User: The target is bacterial 50S ribosomal protein L10.

Target sequence: MPSEKNQDELAQLTEKLDKAKAVYFTDFLGLDVSSITELRSEFFKASIEFKVAKNTLLKLAAENINLEGLDDFLVGSTAIAISYDEPTAPAKVLKKFTEDHDKPEVKAILFDGEVLDGSEYLKFATLPTKMNYLLS

Starting minibinder: MKKKAKKVAQEVLNKMKKGGLGYYESSLEFYESLYETAEENGAADELTKEDLREIVAFLRKEVAKEKAKQ

All structures and effects here come from comparing computed predictions, not from measurement.

The first mutant is S26Q with S33M. Binder Ser26 rests on target Phe44, and Ser33 hydrogen-bonds to the backbone of target Val52. True or false: these swaps strengthen predicted binding.

Model: False; predicted binding is essentially unchanged. Met33 keeps contact with Val52 without the hydrogen bond, and Gln26 only grazes the target, so neither serine seems essential. The starting design remains the running best.

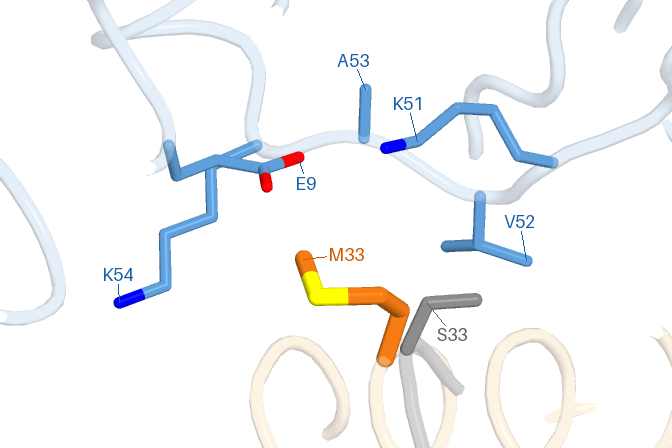
S33M near target Lys51, Val52 and Ala53, with the old side chain gray, the new one orange and target residues blue. Each close-up shows one of several predicted models, with close polar atoms joined by dashes; the text goes by what most predictions agree on, which may be fewer bonds.

User: Binder Phe30, in helix 2, sits against target Ile36, Arg40, Phe50 and Val52. Does F30H with S33I outperform the running best?

Model: No, it is predicted to underperform, and its placement is uncertain. Histidine may be too polar for that largely hydrophobic patch, though Ile33 could also contribute.

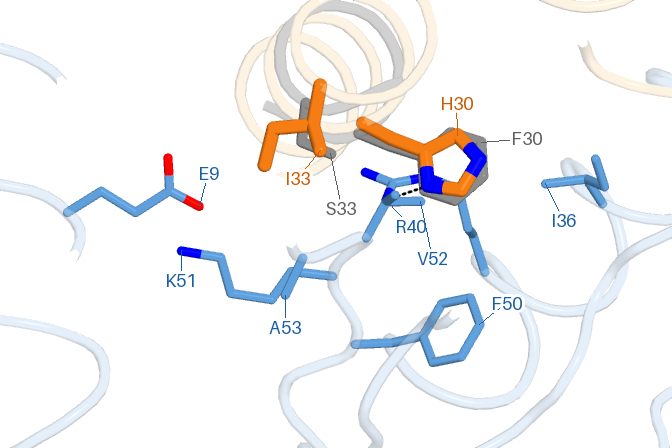
F30H and S33I near target Ile36, Arg40, Phe50 and Val52.

User: Binder Asp45, in a loop, brushes target Leu31, Asp32 and Val33. Would F30D with D45F bind better or worse?

Model: Far worse, the prediction says, with no reliable docking. A short, charged side chain is probably a poor substitute for the Phe30 ring, but both swaps could matter.

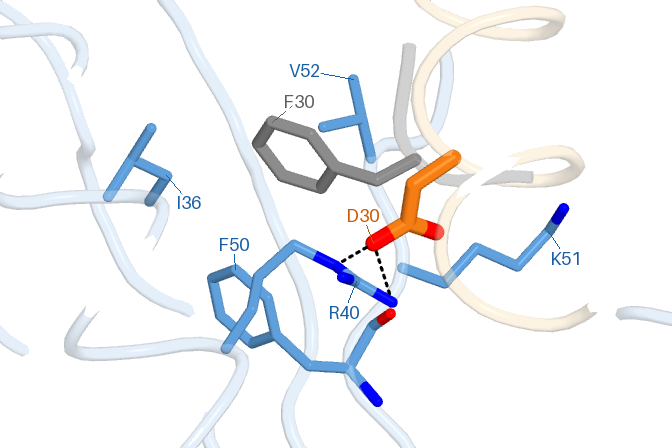
F30D near target Ile36, Arg40, Phe50 and Val52.

User: Binder Val8, in helix 1, touches target Val33, and Ser27 hydrogen-bonds to target Arg40. Say whether V8A with S27V raises binding.

Model: It doesn't; it lowers predicted binding and leaves the arrangement unclear. Alanine offers less hydrophobic surface and valine's side chain cannot hydrogen-bond, so either might be responsible.

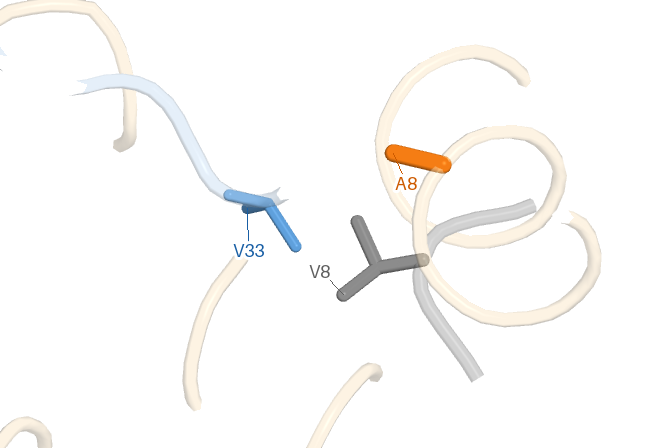
V8A near target Val33.

User: Binder Leu47, in helix 3, also touches target Val33. Comment on whether F30W with L47Q favours or disfavours binding.

Model: It does neither in the prediction. Trp30 covers the same patch as phenylalanine and hydrogen-bonds to the backbone of target Phe50, suggesting that another large aromatic fits. Gln47 loses steady contact, but the binder shifts and its Leu52 reaches Val33 instead.

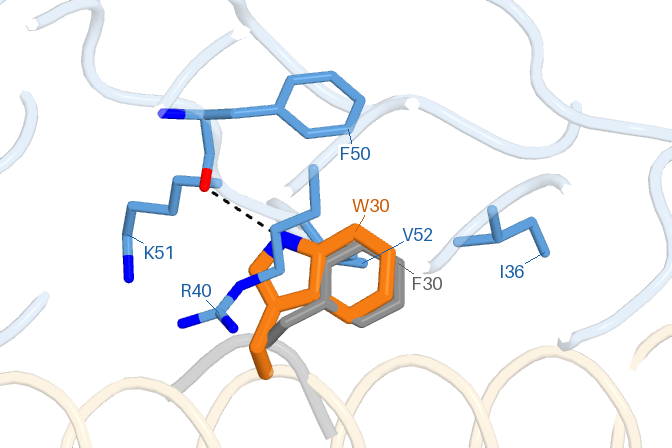
F30W near target Ile36, Arg40, Phe50 and Val52.

User: Binder Tyr23, in a loop, lies against target Phe44. True or false: Y23V with D45A strengthens binding.

Model: False; predicted binding gets weaker, and the complex is not modelled reliably. Losing the aromatic contact is a plausible cause, though the effect of Ala45 cannot be separated.

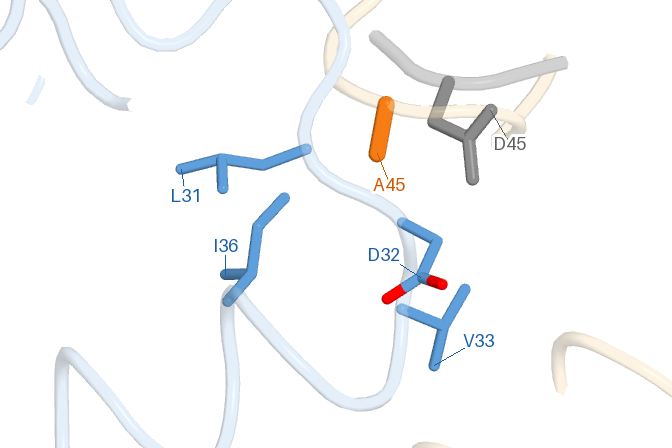
D45A near target Leu31, Asp32 and Val33.

User: Binder Glu11 hydrogen-bonds to target Ser34, while binder Leu34 contacts target Phe28 and Val52. Does E11K with L34S outperform the running best?

Model: No, they are predicted to perform alike. Lys11 lies along target Ser34 and Thr37, and the binder's new serine only skims Val52. A new hydrogen bond from binder Glu46 to the target Val33 backbone may offset the lost packing.

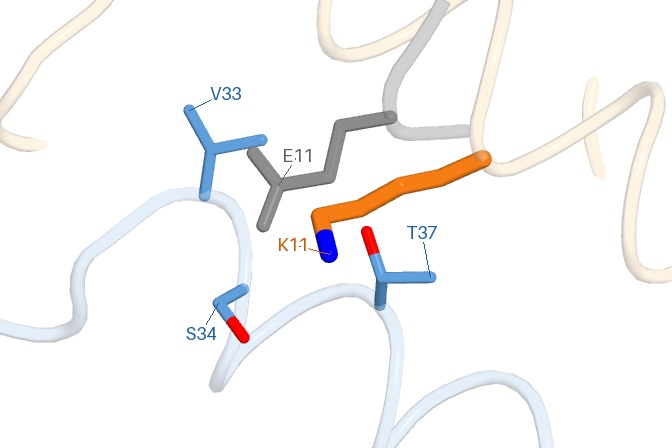
E11K near target Ser34 and Thr37.

User: Binder Glu29 forms a salt bridge with target Lys51 but sits near target Glu49. Would E11N with E29R bind better or worse?

Model: Neither; predicted binding is about the same. Asn11 touches target Thr37, and Arg29 makes no lasting contact. Losing an attraction and a repulsion together may even out.

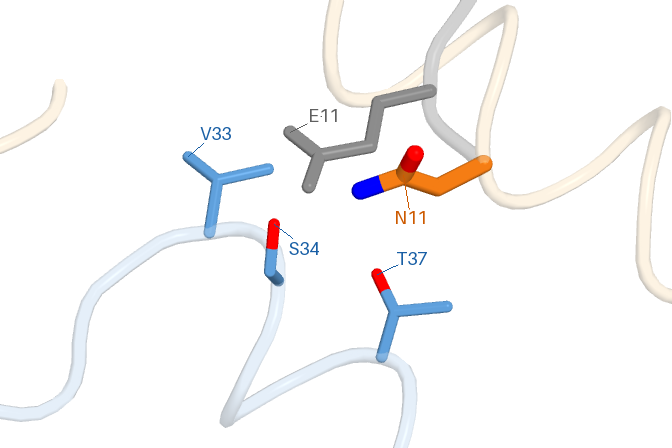
E11N near target Ser34 and Thr37.

User: Binder Glu40 leans on target Lys54, and Ser26 on target Phe44. Say whether S26D with E40Q raises binding.

Model: It does, by prediction, and this mutant becomes the running best. Asp26 keeps the Phe44 contact and forms a salt bridge with target Arg40. Gln40 hydrogen-bonds to the target backbone at Ala53, Asn55 and Gly76, and to the Asn55 side chain. An amide can both donate and accept hydrogen bonds, which probably suits this exposed backbone, though either swap could supply the gain.

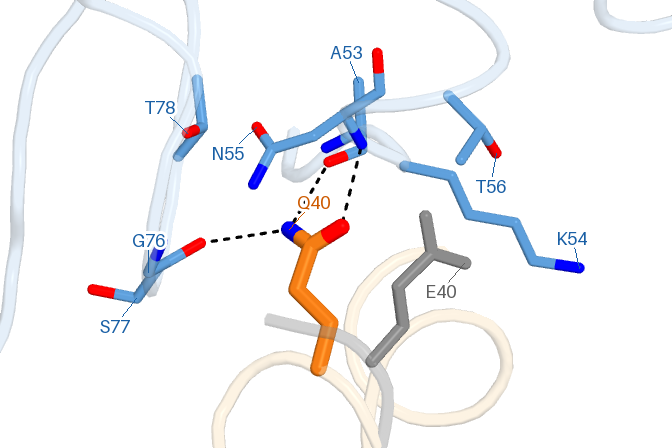
E40Q near target Ala53, Lys54, Asn55 and Gly76.

User: Binder Glu11 still bonds to target Ser34, and Phe30 still covers its patch. Comment on whether E11N with F30E favours or disfavours binding.

Model: It strongly disfavours predicted binding, and no trustworthy arrangement emerges. E11N was tolerated earlier, so the likelier cause is the charge replacing Phe30.

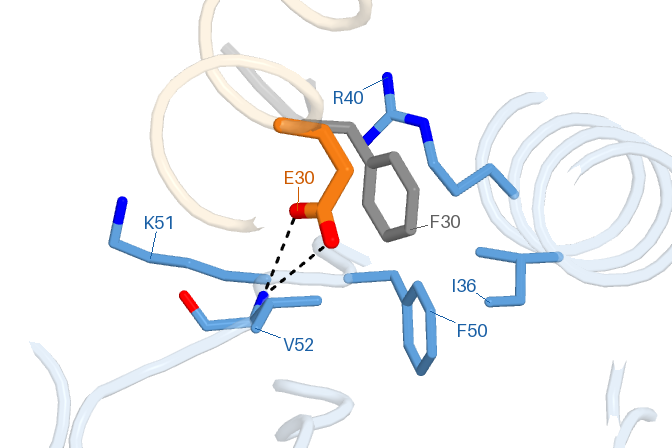
F30E near target Ile36, Arg40, Phe50 and Val52.

User: Binder Leu34 now touches target Phe28, and Glu36 forms a salt bridge with target Lys5. True or false: L34F with E36K strengthens binding.

Model: False; predicted binding hardly changes. Phe34 reaches target Phe28 and Ile36, while Lys36 puts a like charge beside Lys5. The binder shifts, losing the Asp26 salt bridge but gaining a hydrogen bond from its Tyr31 to target Thr37. Gains and losses may cancel.

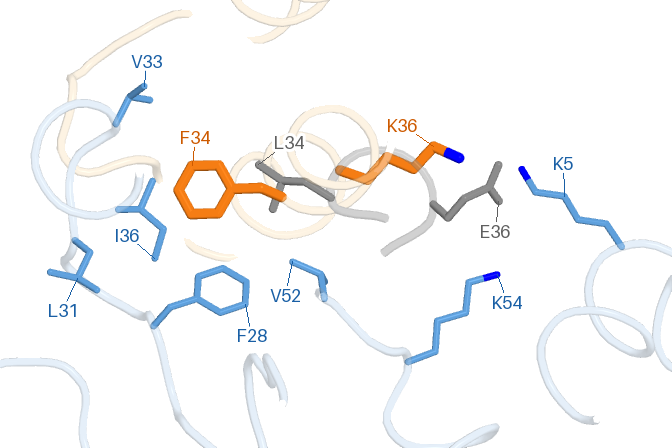
L34F and E36K near target Lys5, Phe28 and Ile36.

User: Binder Gly19 just reaches target Phe44, and Gln40 bonds to the target backbone around Asn55. Does G19D with Q40E outperform the running best?

Model: No, it is expected to underperform. Asp19 touches Phe44, and Glu40 keeps only a hydrogen bond to the Asn55 backbone. That fits a preference for the amide, although an acid beside Phe44 may also cost something.

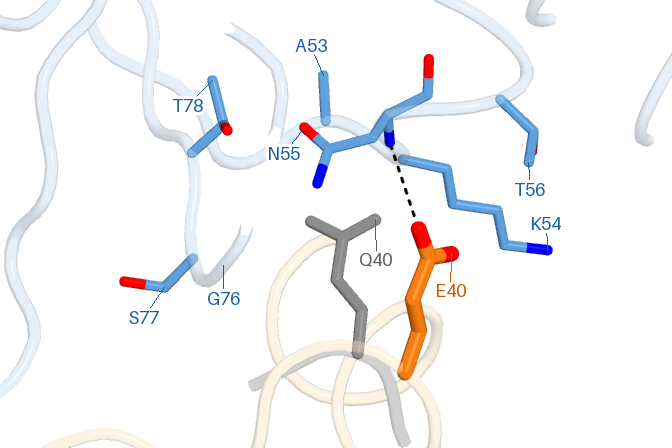
Q40E near target Ala53, Asn55 and Gly76.

User: Binder Val12, in helix 1, grazes target Thr37, and Asp51, in helix 3, has no stable contact. Would V12I with D51I bind better or worse?

Model: Better, as modelled, making this the running best. Ile12 settles against target Val33, Ser34 and Thr37, and Ile51 against Val33. The binder shifts: its Val8 and Glu11 let go, while its Tyr31 bonds to Thr37, Leu34 reaches target Ile36 and Leu52 meets Val33. Fuller hydrophobic cover around Val33 probably helps.

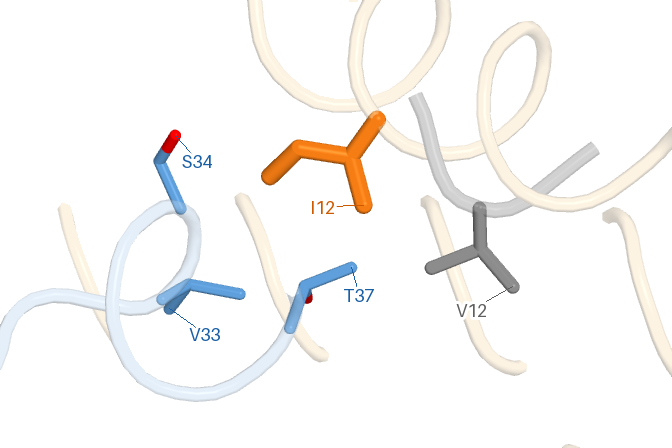
V12I near target Val33, Ser34 and Thr37.

User: Binder Glu29 still pairs with target Lys51, next to Phe30 on its patch. Say whether E29K with F30E raises binding.

Model: It doesn't; it sharply lowers predicted binding. Lys29 loses the salt bridge. Glu30 touches target Arg40 and Lys51 and bonds to the Val52 backbone, but leaves Ile36 and Phe50. Polar contacts apparently cannot replace the ring's packing.

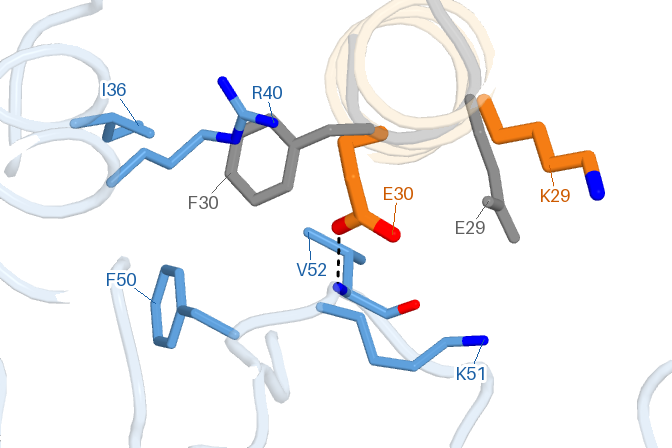
F30E and E29K near target Arg40, Lys51 and Val52.

User: Binder Leu52 now rests on target Val33. Comment on whether E29D with L52N favours or disfavours binding.

Model: It disfavours predicted binding. Asp29 preserves the salt bridge with target Lys51, whereas Asn52 has no steady contact. Reduced cover of Val33 is therefore the more plausible cause.

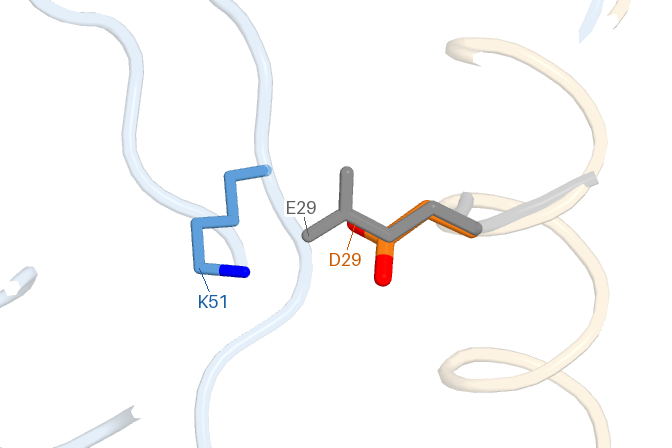
E29D near target Lys51.

User: Binder Leu34 sits against target Phe28 and Ile36, while Glu36 now only skims target Lys5 and Lys54. True or false: L34N with E36D strengthens binding.

Model: False; predicted binding gets much weaker. Asn34 makes only faint contact, and Asp36 none that lasts. Serine was tolerated at 34 in the starting design, so the leucine may matter more since the binder shifted, or Asp36 may share the blame.

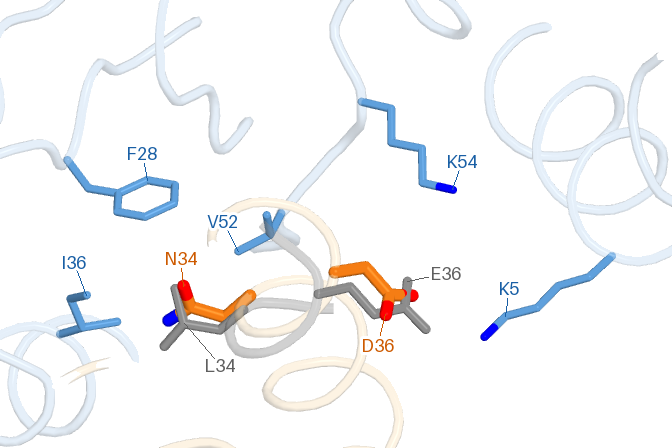
L34N and E36D near target Lys5, Phe28 and Ile36.

User: Binder Ile51 touches target Val33. Does L34F with I51L outperform the running best?

Model: No, it underperforms in the prediction. Phe34 still meets target Phe28 and Ile36, and Leu51 still meets Val33, so the contacts don't explain the drop.

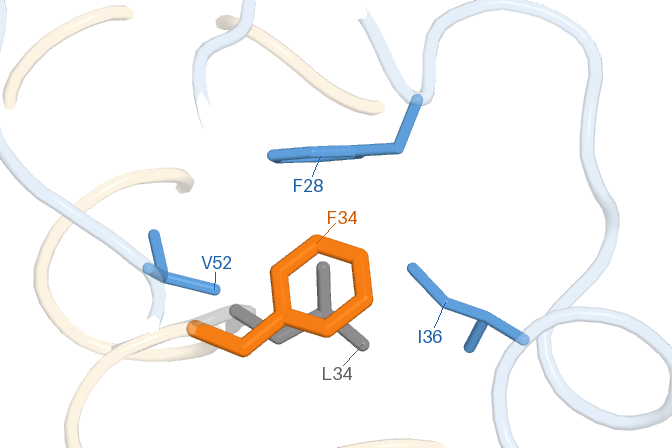
L34F near target Phe28, Ile36 and Val52.

User: Returning to binder Glu29, paired with target Lys51, and its neighbour Phe30, would E29Q with F30L bind better or worse?

Model: It is predicted to bind far worse. Gln29 trades the salt bridge for hydrogen bonds to target Glu9, Lys51 and the Val52 backbone. Leu30 keeps Ile36, Arg40 and Val52 but misses Phe50. Since a mutant without that salt bridge held level earlier, hydrophobicity alone may not suffice at 30.

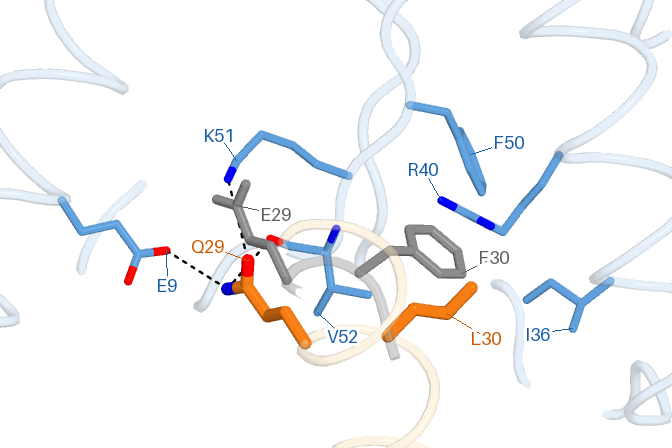
F30L and E29Q near target Glu9, Phe50, Lys51 and Val52.

User: Binder Ser27 hydrogen-bonds to target Arg40, and Ala38, also in helix 2, has no stable contact. Say whether S27D with A38L raises binding.

Model: It does, by a large predicted margin, and this mutant becomes the running best. Asp27 forms a salt bridge with Arg40, and Leu38 reaches target Phe28. Binder Lys15 also gains a hydrogen bond to target Ser34, and binder Leu21 meets Arg40. Charge pairing and added hydrophobic contact both plausibly help, but neither swap was tried alone.

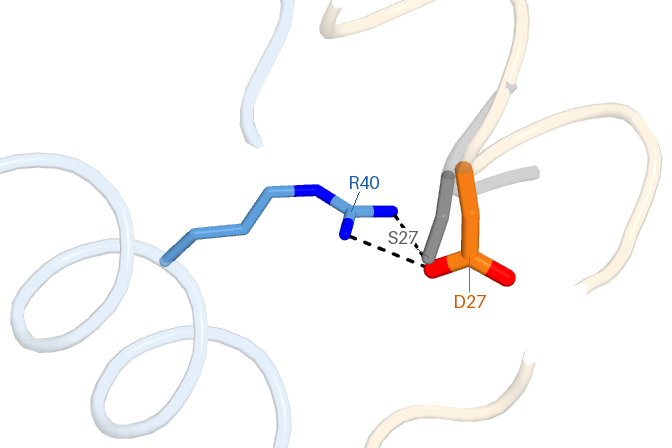
S27D near target Arg40.

User: Which design is best overall?

Model: That last mutant, which carries V12I, S26D, S27D, A38L, E40Q and D51I. It is predicted to bind far better than the starting design, with a confidently modelled interface.

Final sequence: MKKKAKKVAQEILNKMKKGGLGYYEDDLEFYESLYETLEQNGAADELTKEILREIVAFLRKEVAKEKAKQ

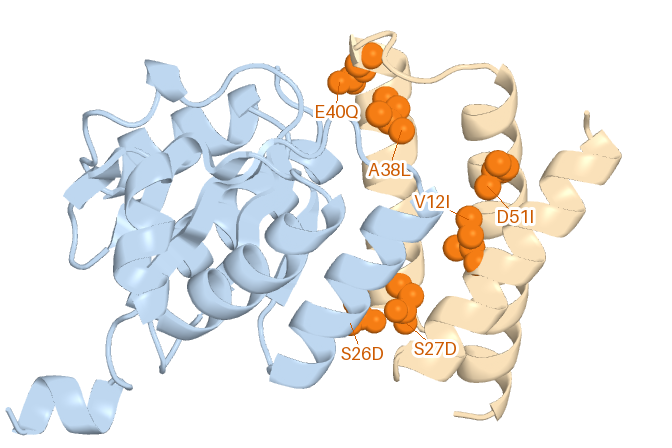
The final complex, with the target pale blue, the binder pale orange and side chains that differ from the start as orange spheres.

User: What does this target want from a binder?

Model: The predictions favour a large aromatic at binder position 30, against target Ile36, Arg40, Phe50 and Val52. Phenylalanine and tryptophan both serve, while every mutant with histidine, leucine or an acid there fared worse.

They also favour aliphatic side chains on either side: binder Leu34 and Leu38 at target Phe28, Ile12 and Leu52 at target Val33, and Leu21 at target Phe44.

Among polar contacts, the favoured design pairs binder Asp27 with target Arg40, Glu29 with Lys51 and Glu36 with Lys5, though the latter two look more dispensable. Binder Lys15, Tyr31 and Asn41 hydrogen-bond to target Ser34, Thr37 and Ser77, respectively. Binder Asp26, Gln40 and Ile51 arrived with gains but are not among the main final contacts.

The predictions argue against losing the large ring at 30 and, in the later designs, against asparagine at 34 or 52. Because the swaps came in pairs, each single-position preference remains an inference.